The target was L-2-amino-thiazoline-4-carboxylic acid hydrolase from Clostridiaceae: MITNIPTKKFSDPKVQILRRGAEYRALFLYHILKALKDHGYEFEMIGREGIFALGRSNRAGFPDTDIPEVFTDTLLEPPGASSMQIERTVLSEKEAKLEFGYCPMCELWQKVTDDQDMIALLCDIAMEVDRGLVDTYPEFTLRLGKRISAGEAVCDFWIRKK

The starting design was a 91-residue minibinder: MVLNFSKFTDKDIAKVFKALDRFDVLADEFIDKMRNDEEADDGVELAKFLDKMMDVIDDVFADVDEDDVDENGFSLKEQFMILVFKPKKVK

The predicted pose of the binder on its target:
């Protein structure tokens, strides 16, 4: 059972603007992938390829670094960090862990389908954006563990030096 | 590109919420259609929805000066488009 309840209130209206934007992108992703699926295309492969490429293009907004703290500091900047309730819970010279306490995309998908397996799949496909971004950093590996879309309390995101 | 809204005034924020509130009405209609009409085609209905969203954008942002841009060269309308659609970075 998915439990995706924001536990913090933010007065900054930009937090809600970012959440709303993510919800619309989630709506588009669902219906585009469903259209591909209904027409017999390899929707999962097509979706992952496109979103991985989007992730690689996001590199431009991130610093040149091989330091986990520097990389994850970019993800912790408000209002973006607030929109997903991101916290860094592990930090060393070799690794960093982020926990995401709220997922606007998952919130939207629960409105459009009751198919829990599809919601978990959509989340994993959307995570190609993270895989694509980290692929542009030769010094890092990425591990995506817990998922709100699978019923966990948080999503977690690990960056480690090779 | 990461949107930070560094140049957003209160008027800019209100305009963005006006567009999003109008989007919510259209989205509720679209979602209801897709959940209740088993014969509706996702691609066709999504295209109709996107057309209506563009009409809202054209209306709400009609008075935005396209030469008034942020540090990345994006007008308010363009920043809103990036928020919702994540278009390609090349203009």
């Amino acid at each position: 059972m998915i439990t995706n309840i924001p536990t913090k209130k933010f007065s900054d209206p930009k937090v809600q603007i970012l959440r709303r934007g993510a919800e619309y992108r989630a709506l588009f992703l669902y219906h585009i992938l469903k259209a591909l699926k209904d027409h017999g295309y390899e929707f999962e492969m097509i979706g992952r390829e496109g979103i991985f490429a989007l992730g690689r293009s996001n590199r431009a907004g991130f610093p040149d670094t091989d330091i986990p703290e520097v990389f994850t500091d970019t993800l912790l900047e408000p209002p973006g960090a607030s929109s997903m309730q991101i916290e860094r819970t592990v930090l060393s010279e070799k690794e960093a862990k982020l926990e995401f306490g709220y997922c606007p995309m998952c919130e939207l998908w629960q409105k459009v389908t009751d198919d829990q397996d599809m919601i978990a799949l959509l989340c994993d496909i959307a995570m190609e954006v993270d895989r694509g971004l980290v692929d542009t950093y030769p010094e890092f590996t990425l591990r995506l563990g817990k998922r709100i879309s699978a019923g966990e309390a948080v999503c977690d995101f690990w960056i480690r030096k090779k | 590109m990461v949107l930070n809204f560094s140049k957003f005034t209160d008027k800019d924020i209100a305009k963005v919420f006006k567009a999003l509130d109008r989007f919510d009405v259209l989205a509720d209609e679209f979602i209801d259609k897709m959940r209740n009409d088993e014969e509706a085609d996702d691609g066709v209905e999504l295209a109709k929805f996107l057309d209506k969203m563009m009409d809202v954008i054209d209306d709400v942002f009609a008075d935005v000066d396209e030469d008034d841009v942020d540090e990345n060269g994006f007008s308010l309308k363009e920043q809103f488009m990036i928020l919702v659609f994540k278009p390609k970075k090349v203009k």

The site was largely helical. Target residues Ile17, Leu18, Tyr24, Leu27, Phe28 and Ile32 formed a hydrophobic strip, covered by three binder helices and a loop. Along its borders, target Arg20, His31, Lys34 and Asp114 offered polar partners. All structures and outcomes described here were computed, and none was confirmed by experiment.

## Position 41

Replacing aspartate 41 with threonine in the binder was expected to leave affinity intact. This loop aspartate only grazed target His39, and threonine made no lasting contact, so there was apparently little to lose. The starting design remained the parent sequence, on which the next variant was built.

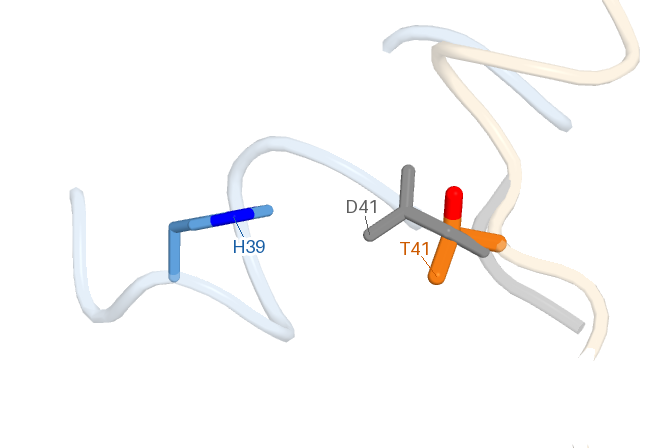
Aspartate 41 (old side chain, gray) to threonine (new, orange), with target His39 (blue). Dashes in these pictures mark polar contacts in a single prediction; some don't hold up in repeat predictions, and the text doesn't count them.

## Positions 5 and 42

Phenylalanine 5 to threonine with aspartate 42 to leucine probably made a far worse binder. In its loop, Thr5 still touched target Lys14 but no longer reached Ile17 or Leu18. In helix 2, Leu42 gave up a hydrogen bond to target His31 and a salt bridge to Lys34. Either loss could have been responsible, and neither replacement was kept.

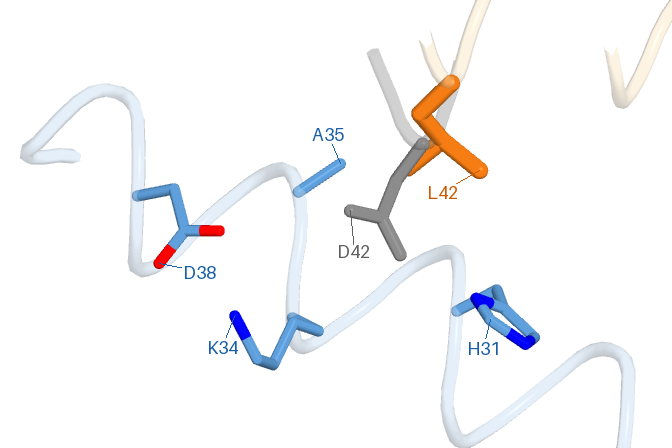
Aspartate 42 to leucine, with target His31, Lys34, Ala35 and Asp38.

## Position 23

With phenylalanine 23 changed to leucine, predicted binding was stronger than for the parent sequence. Both helix 1 residues lay against target Tyr24 and shared a backbone hydrogen bond with it. Binder Val84 now reached that tyrosine too, so the smaller side chain may have let the helices settle around the ring. Leu23 was carried forward.

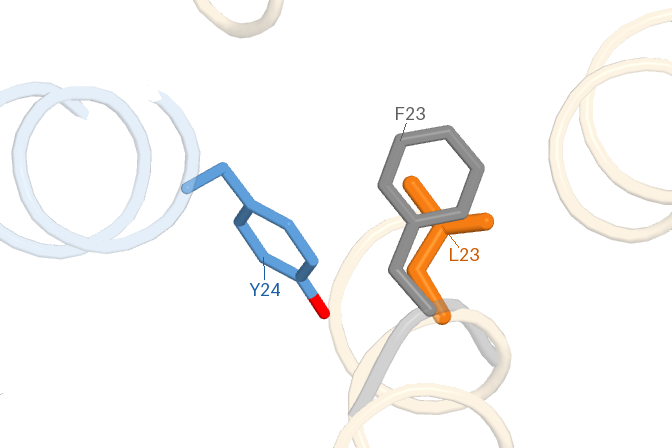
Phenylalanine 23 to leucine, with target Tyr24.

## Positions 24, 30 and 35

Aspartate 24 to glutamine, phenylalanine 30 to glutamine and arginine 35 to histidine, all in helix 1, were together expected to lower affinity sharply. Gln24 lost the salt bridge to target Arg20. Gln30 gained a hydrogen bond to target His31 but left Leu27, and His35 held target Asp114 by a hydrogen bond instead of a salt bridge. The new bonds apparently could not repay the lost charge pairs and packing, and the variant was dropped.

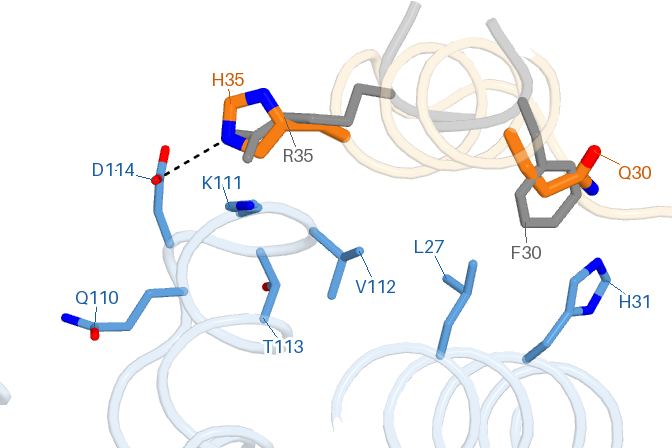
Arginine 35 to histidine and phenylalanine 30 to glutamine, with target Leu27, His31, Lys111, Val112 and Asp114.

## Position 5

Phenylalanine 5 to methionine was probably a neutral change. The flexible, nonpolar methionine covered target Lys14, Ile17 and Leu18 as the ring had, suggesting that aromaticity was dispensable here. The parent sequence stayed unchanged.

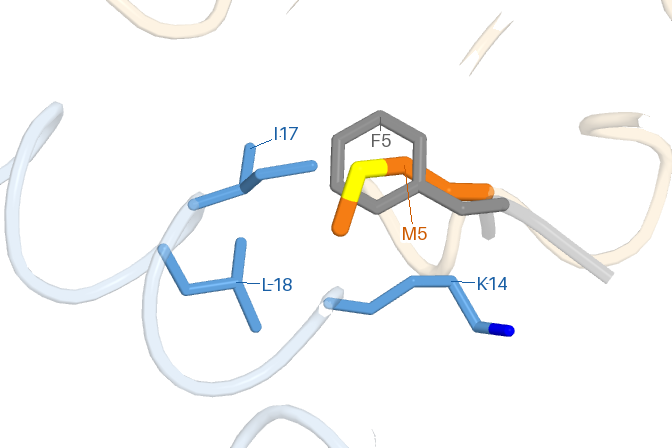
Phenylalanine 5 to methionine, with target Lys14, Ile17 and Leu18.

## Positions 5, 17 and 87

With phenylalanine 5 to methionine, phenylalanine 17 to glutamine and proline 87 to glycine in place, modelled binding was stronger than for the parent sequence. Met5 added a backbone hydrogen bond to target Lys14. Gln17, in helix 1, kept target Ile17 but released Pro13 and Gln16, while loop residue Gly87 brushed target Arg25. Elsewhere, binder Ile13 gained packing and binder Asp41 hydrogen-bonded to target His39. Since Met5 alone had been neutral, the gain presumably required at least one companion. All three were carried forward.

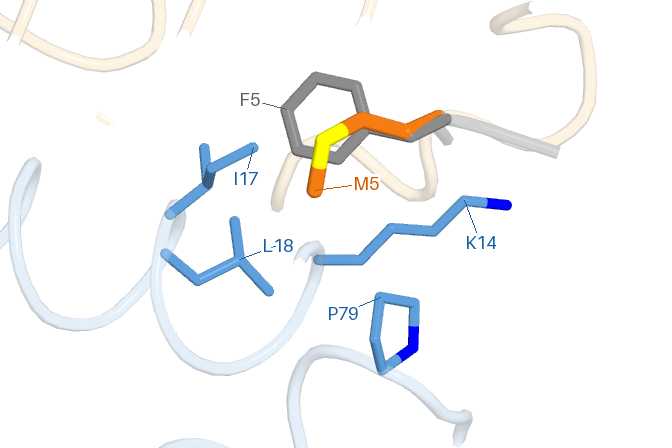
Phenylalanine 5 to methionine, with target Lys14, Ile17, Leu18 and Pro79.

## Positions 42 and 50

Aspartate 42 to phenylalanine and leucine 50 to tryptophan were together expected to lower affinity greatly. Phe42 could not make the polar bonds to target His31 and Lys34, and Trp50 lost the leucine's hold on target Phe28. Binder Leu46 and Phe49 also lost contacts, as though the bulky rings had displaced helix 2. Neither was retained.

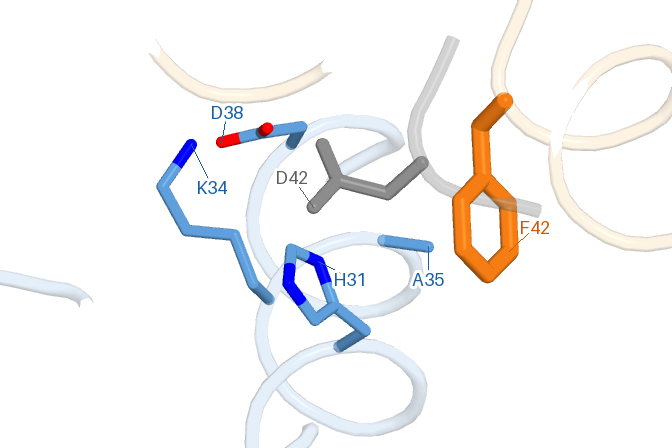
Aspartate 42 to phenylalanine, with target His31, Lys34, Ala35 and Asp38.

## Position 83

Leucine 83 to valine, in helix 3, was predicted to be neutral. The shorter residue no longer rested on target Ile17, Leu18 or Gly21, but preserved the backbone hydrogen bond to Arg25. That packing seemed to contribute little, and the parent sequence kept its leucine.

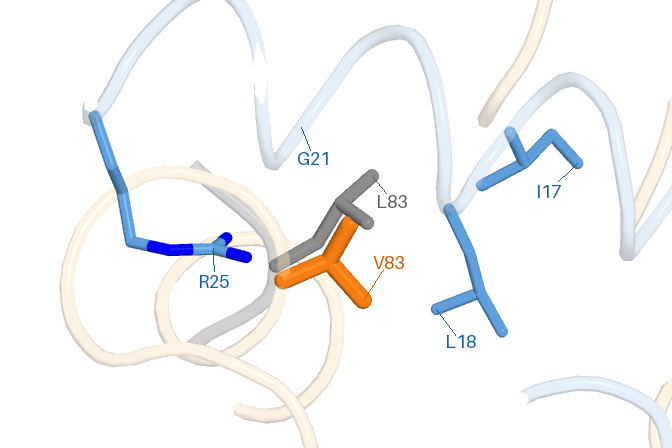
Leucine 83 to valine, with target Ile17, Leu18, Gly21 and Arg25.

## Position 6

With serine 6 changed to glutamate, computed binding was about the same as for the parent sequence. Both loop residues merely skimmed target Lys14, and no salt bridge formed despite the opposite charges. Serine stayed.

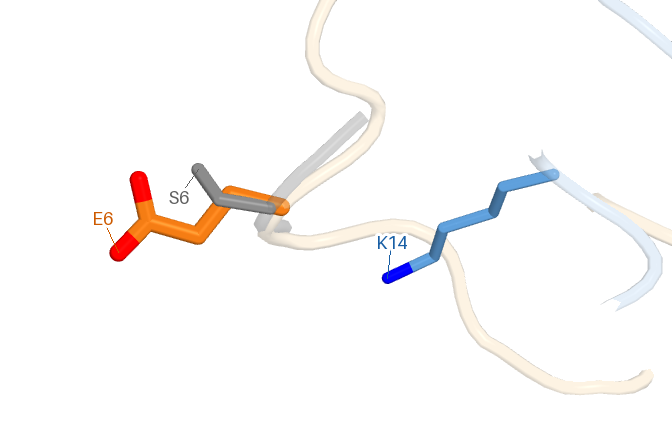
Serine 6 to glutamate, with target Lys14.

## Positions 49 and 85

Phenylalanine 49 to glutamine and phenylalanine 85 to alanine were together expected to cost much affinity. From helices 2 and 3, the two rings had converged on target Phe28, with Phe49 also covering target Leu27. Gln49 made no stable contact and Ala85 scarcely reached Phe28, probably leaving the middle of the strip poorly buried. The variant was set aside.

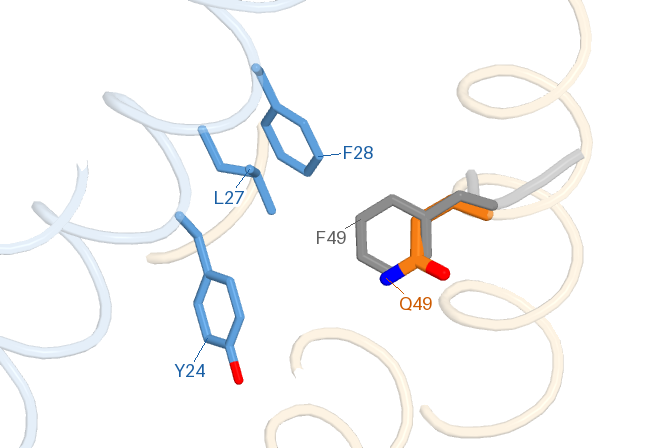
Phenylalanine 49 to glutamine, with target Tyr24, Leu27 and Phe28.

## Positions 17, 27 and 41

Glutamine 17 to alanine, alanine 27 to leucine and aspartate 41 to threonine probably gave a much worse binder. Ala17 lost target Ile17, and Thr41 lost the hydrogen bond to target His39. The new leucine in helix 1 touched target Leu27 as well as Tyr24, but binder Ile31 lost its own contact with target Leu27, possibly through crowding. The effects could not be separated, and none of the three was kept.

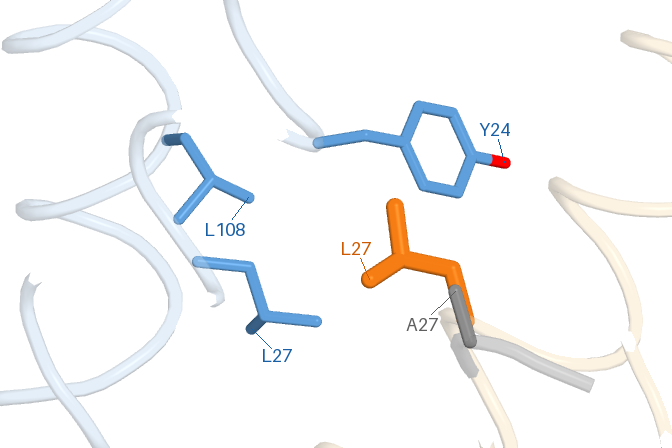
Alanine 27 to leucine, with target Tyr24, Leu27 and Leu108.

## Positions 34, 42 and 83

With methionine 34 to phenylalanine, aspartate 42 to proline and leucine 83 to isoleucine in place, predicted binding was far weaker than for the parent sequence. Phe34, in helix 1, still met target His31, and Ile83 kept most of the leucine's contacts. Pro42, however, retained only target Ala35, and binder Arg35 lost its salt bridge to target Asp114. These polar losses offered the likeliest explanation. The parent sequence stood.

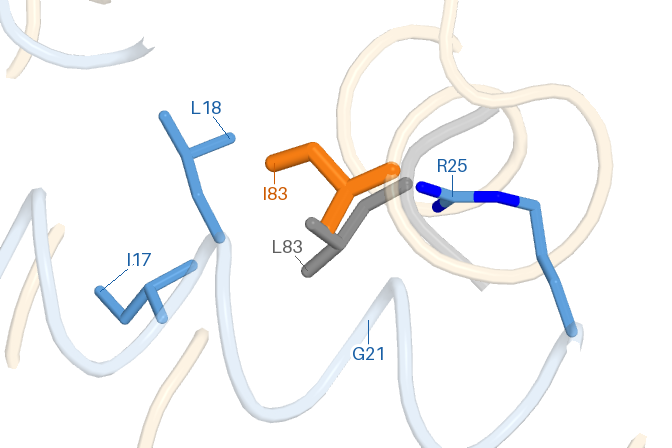
Leucine 83 to isoleucine, with target Ile17, Leu18, Gly21 and Arg25.

## Position 17

Glutamine 17 to valine was expected to leave affinity essentially unchanged. Either side chain leaned on target Ile17, suggesting that this contact did not need the amide. Glutamine was retained.

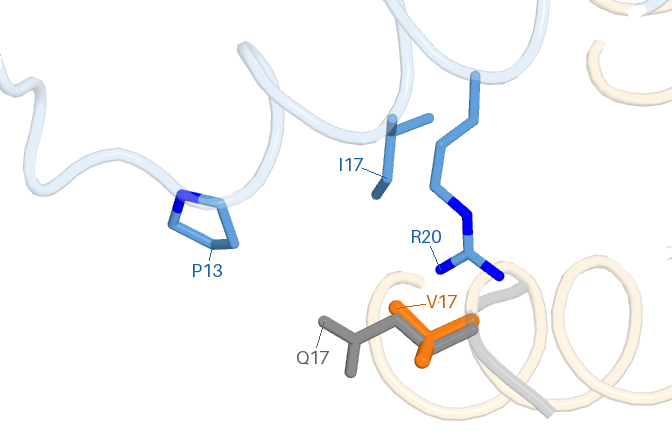
Glutamine 17 to valine, with target Pro13, Ile17 and Arg20.

## Position 24

Aspartate 24 to leucine probably produced a far poorer binder. The backbone hydrogen bond to target Tyr24 survived, but the side-chain hydrogen bond to it and the salt bridge to target Arg20 vanished. Because leucine is roughly aspartate's shape, this single replacement pointed to the carboxylate as the important feature. Aspartate stayed.

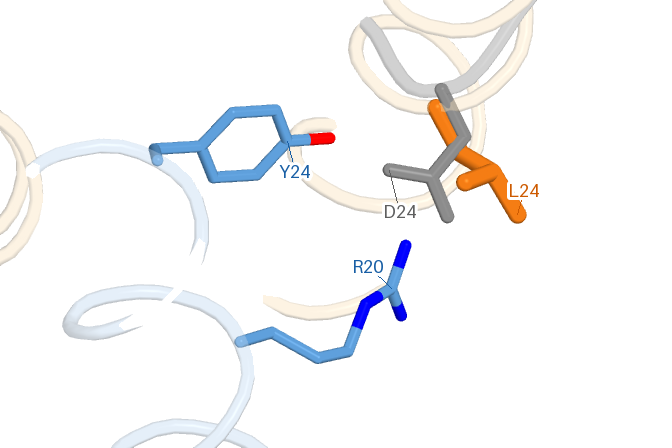
Aspartate 24 to leucine, with target Arg20 and Tyr24.

## Positions 8 and 88

With phenylalanine 8 to tryptophan and lysine 88 to leucine in place, both in loops, modelled binding was stronger than for the parent sequence. The larger Trp8 reached target Ile17, where phenylalanine had made no persistent contact. Leu88 let go of target Asn58, while binder Lys89 engaged target Phe62 and Thr74, and binder Val2 met target Gly61. The added ring surface, resettled loops or both may have helped. The pair was carried forward.

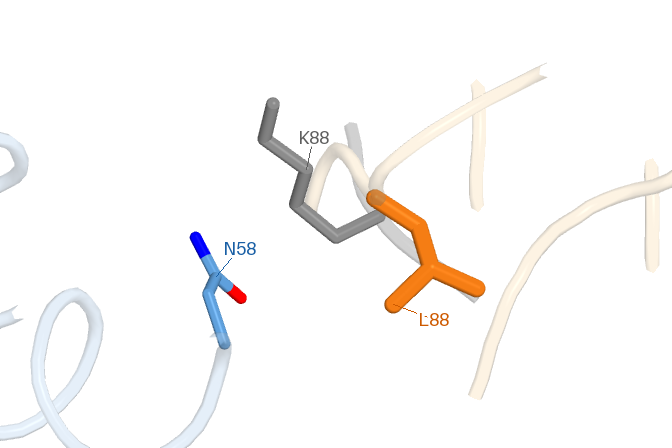
Lysine 88 to leucine, with target Asn58.

## Positions 24 and 46

Aspartate 24 to proline and leucine 46 to phenylalanine were together expected to lower affinity steeply. Phe46, in helix 2, touched target Phe28 in addition to Ile32, but Pro24 lost the bonds to target Arg20 and Tyr24. Binder Leu23 and Ala27 also loosened their hold on that tyrosine, consistent with proline distorting helix 1. The variant was discarded.

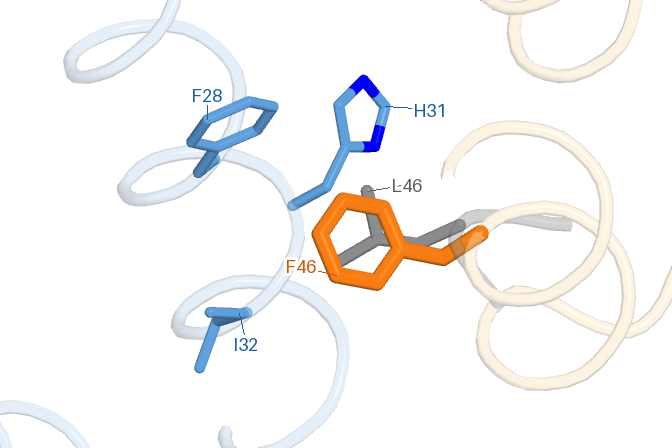
Leucine 46 to phenylalanine, with target Phe28, His31 and Ile32.

## Positions 13 and 30

Isoleucine 13 to serine with phenylalanine 30 to lysine, both in helix 1, probably made a worse binder. Ser13 left target Pro13 and only grazed Ile17. Lys30 exchanged packing against target Leu27 and His31 for a hydrogen bond to the histidine, apparently too little to offset the lost nonpolar contact. Neither was kept.

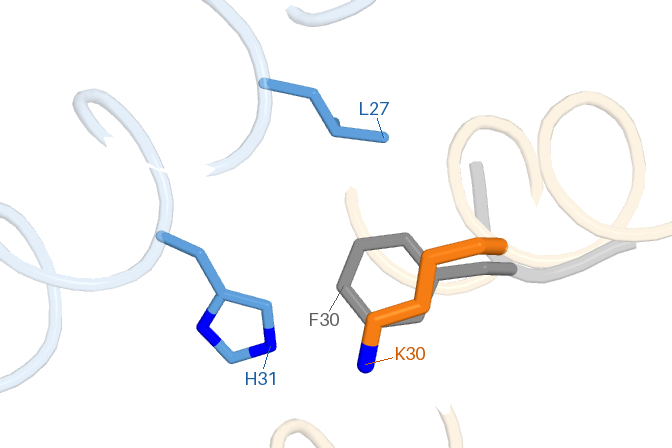
Phenylalanine 30 to lysine, with target Leu27 and His31.

## The resulting design and the target's preferences

The best design carried Met5, Trp8, Gln17, Leu23, Gly87 and Leu88, and was predicted to bind far better than the start: MVLNMSKWTDKDIAKVQKALDRLDVLADEFIDKMRNDEEADDGVELAKFLDKMMDVIDDVFADVDEDDVDENGFSLKEQFMILVFKGLKVK

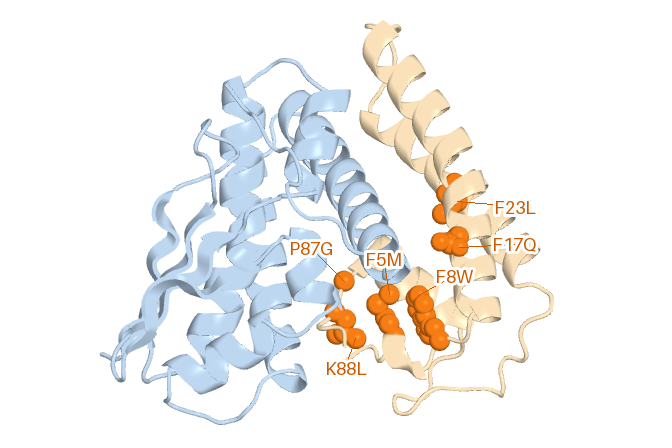
The final complex, with the target pale blue, the binder pale orange and side chains that differ from the start as orange spheres.

The predictions favored a nonpolar cover over the target's hydrophobic strip. Binder Leu20, Leu23 and Ala27 lay against target Tyr24; binder Phe49, Leu50, Met53, Val84 and Phe85 surrounded target Phe28; and binder Phe30 spanned target Leu27 and His31. Near target Ile17 and Leu18, either methionine or phenylalanine served at binder position 5, and Trp8 was favored in combination with Leu88.

At the borders, the predictions favored complementary charges. The clearest case was binder Asp24, paired with target Arg20 and Tyr24. Binder Asp42, facing target His31 and Lys34, and binder Arg35, facing target Asp114, also appeared valuable, although both were changed only alongside other residues.

The replacements to avoid, by these predictions, were those that removed these charges or made the central aromatic residues small or polar. Prolines in the interface helices and added bulk at binder positions 27 and 50 appeared only in disfavored combinations, whereas positions 6, 17, 41 and 83 each tolerated a single replacement.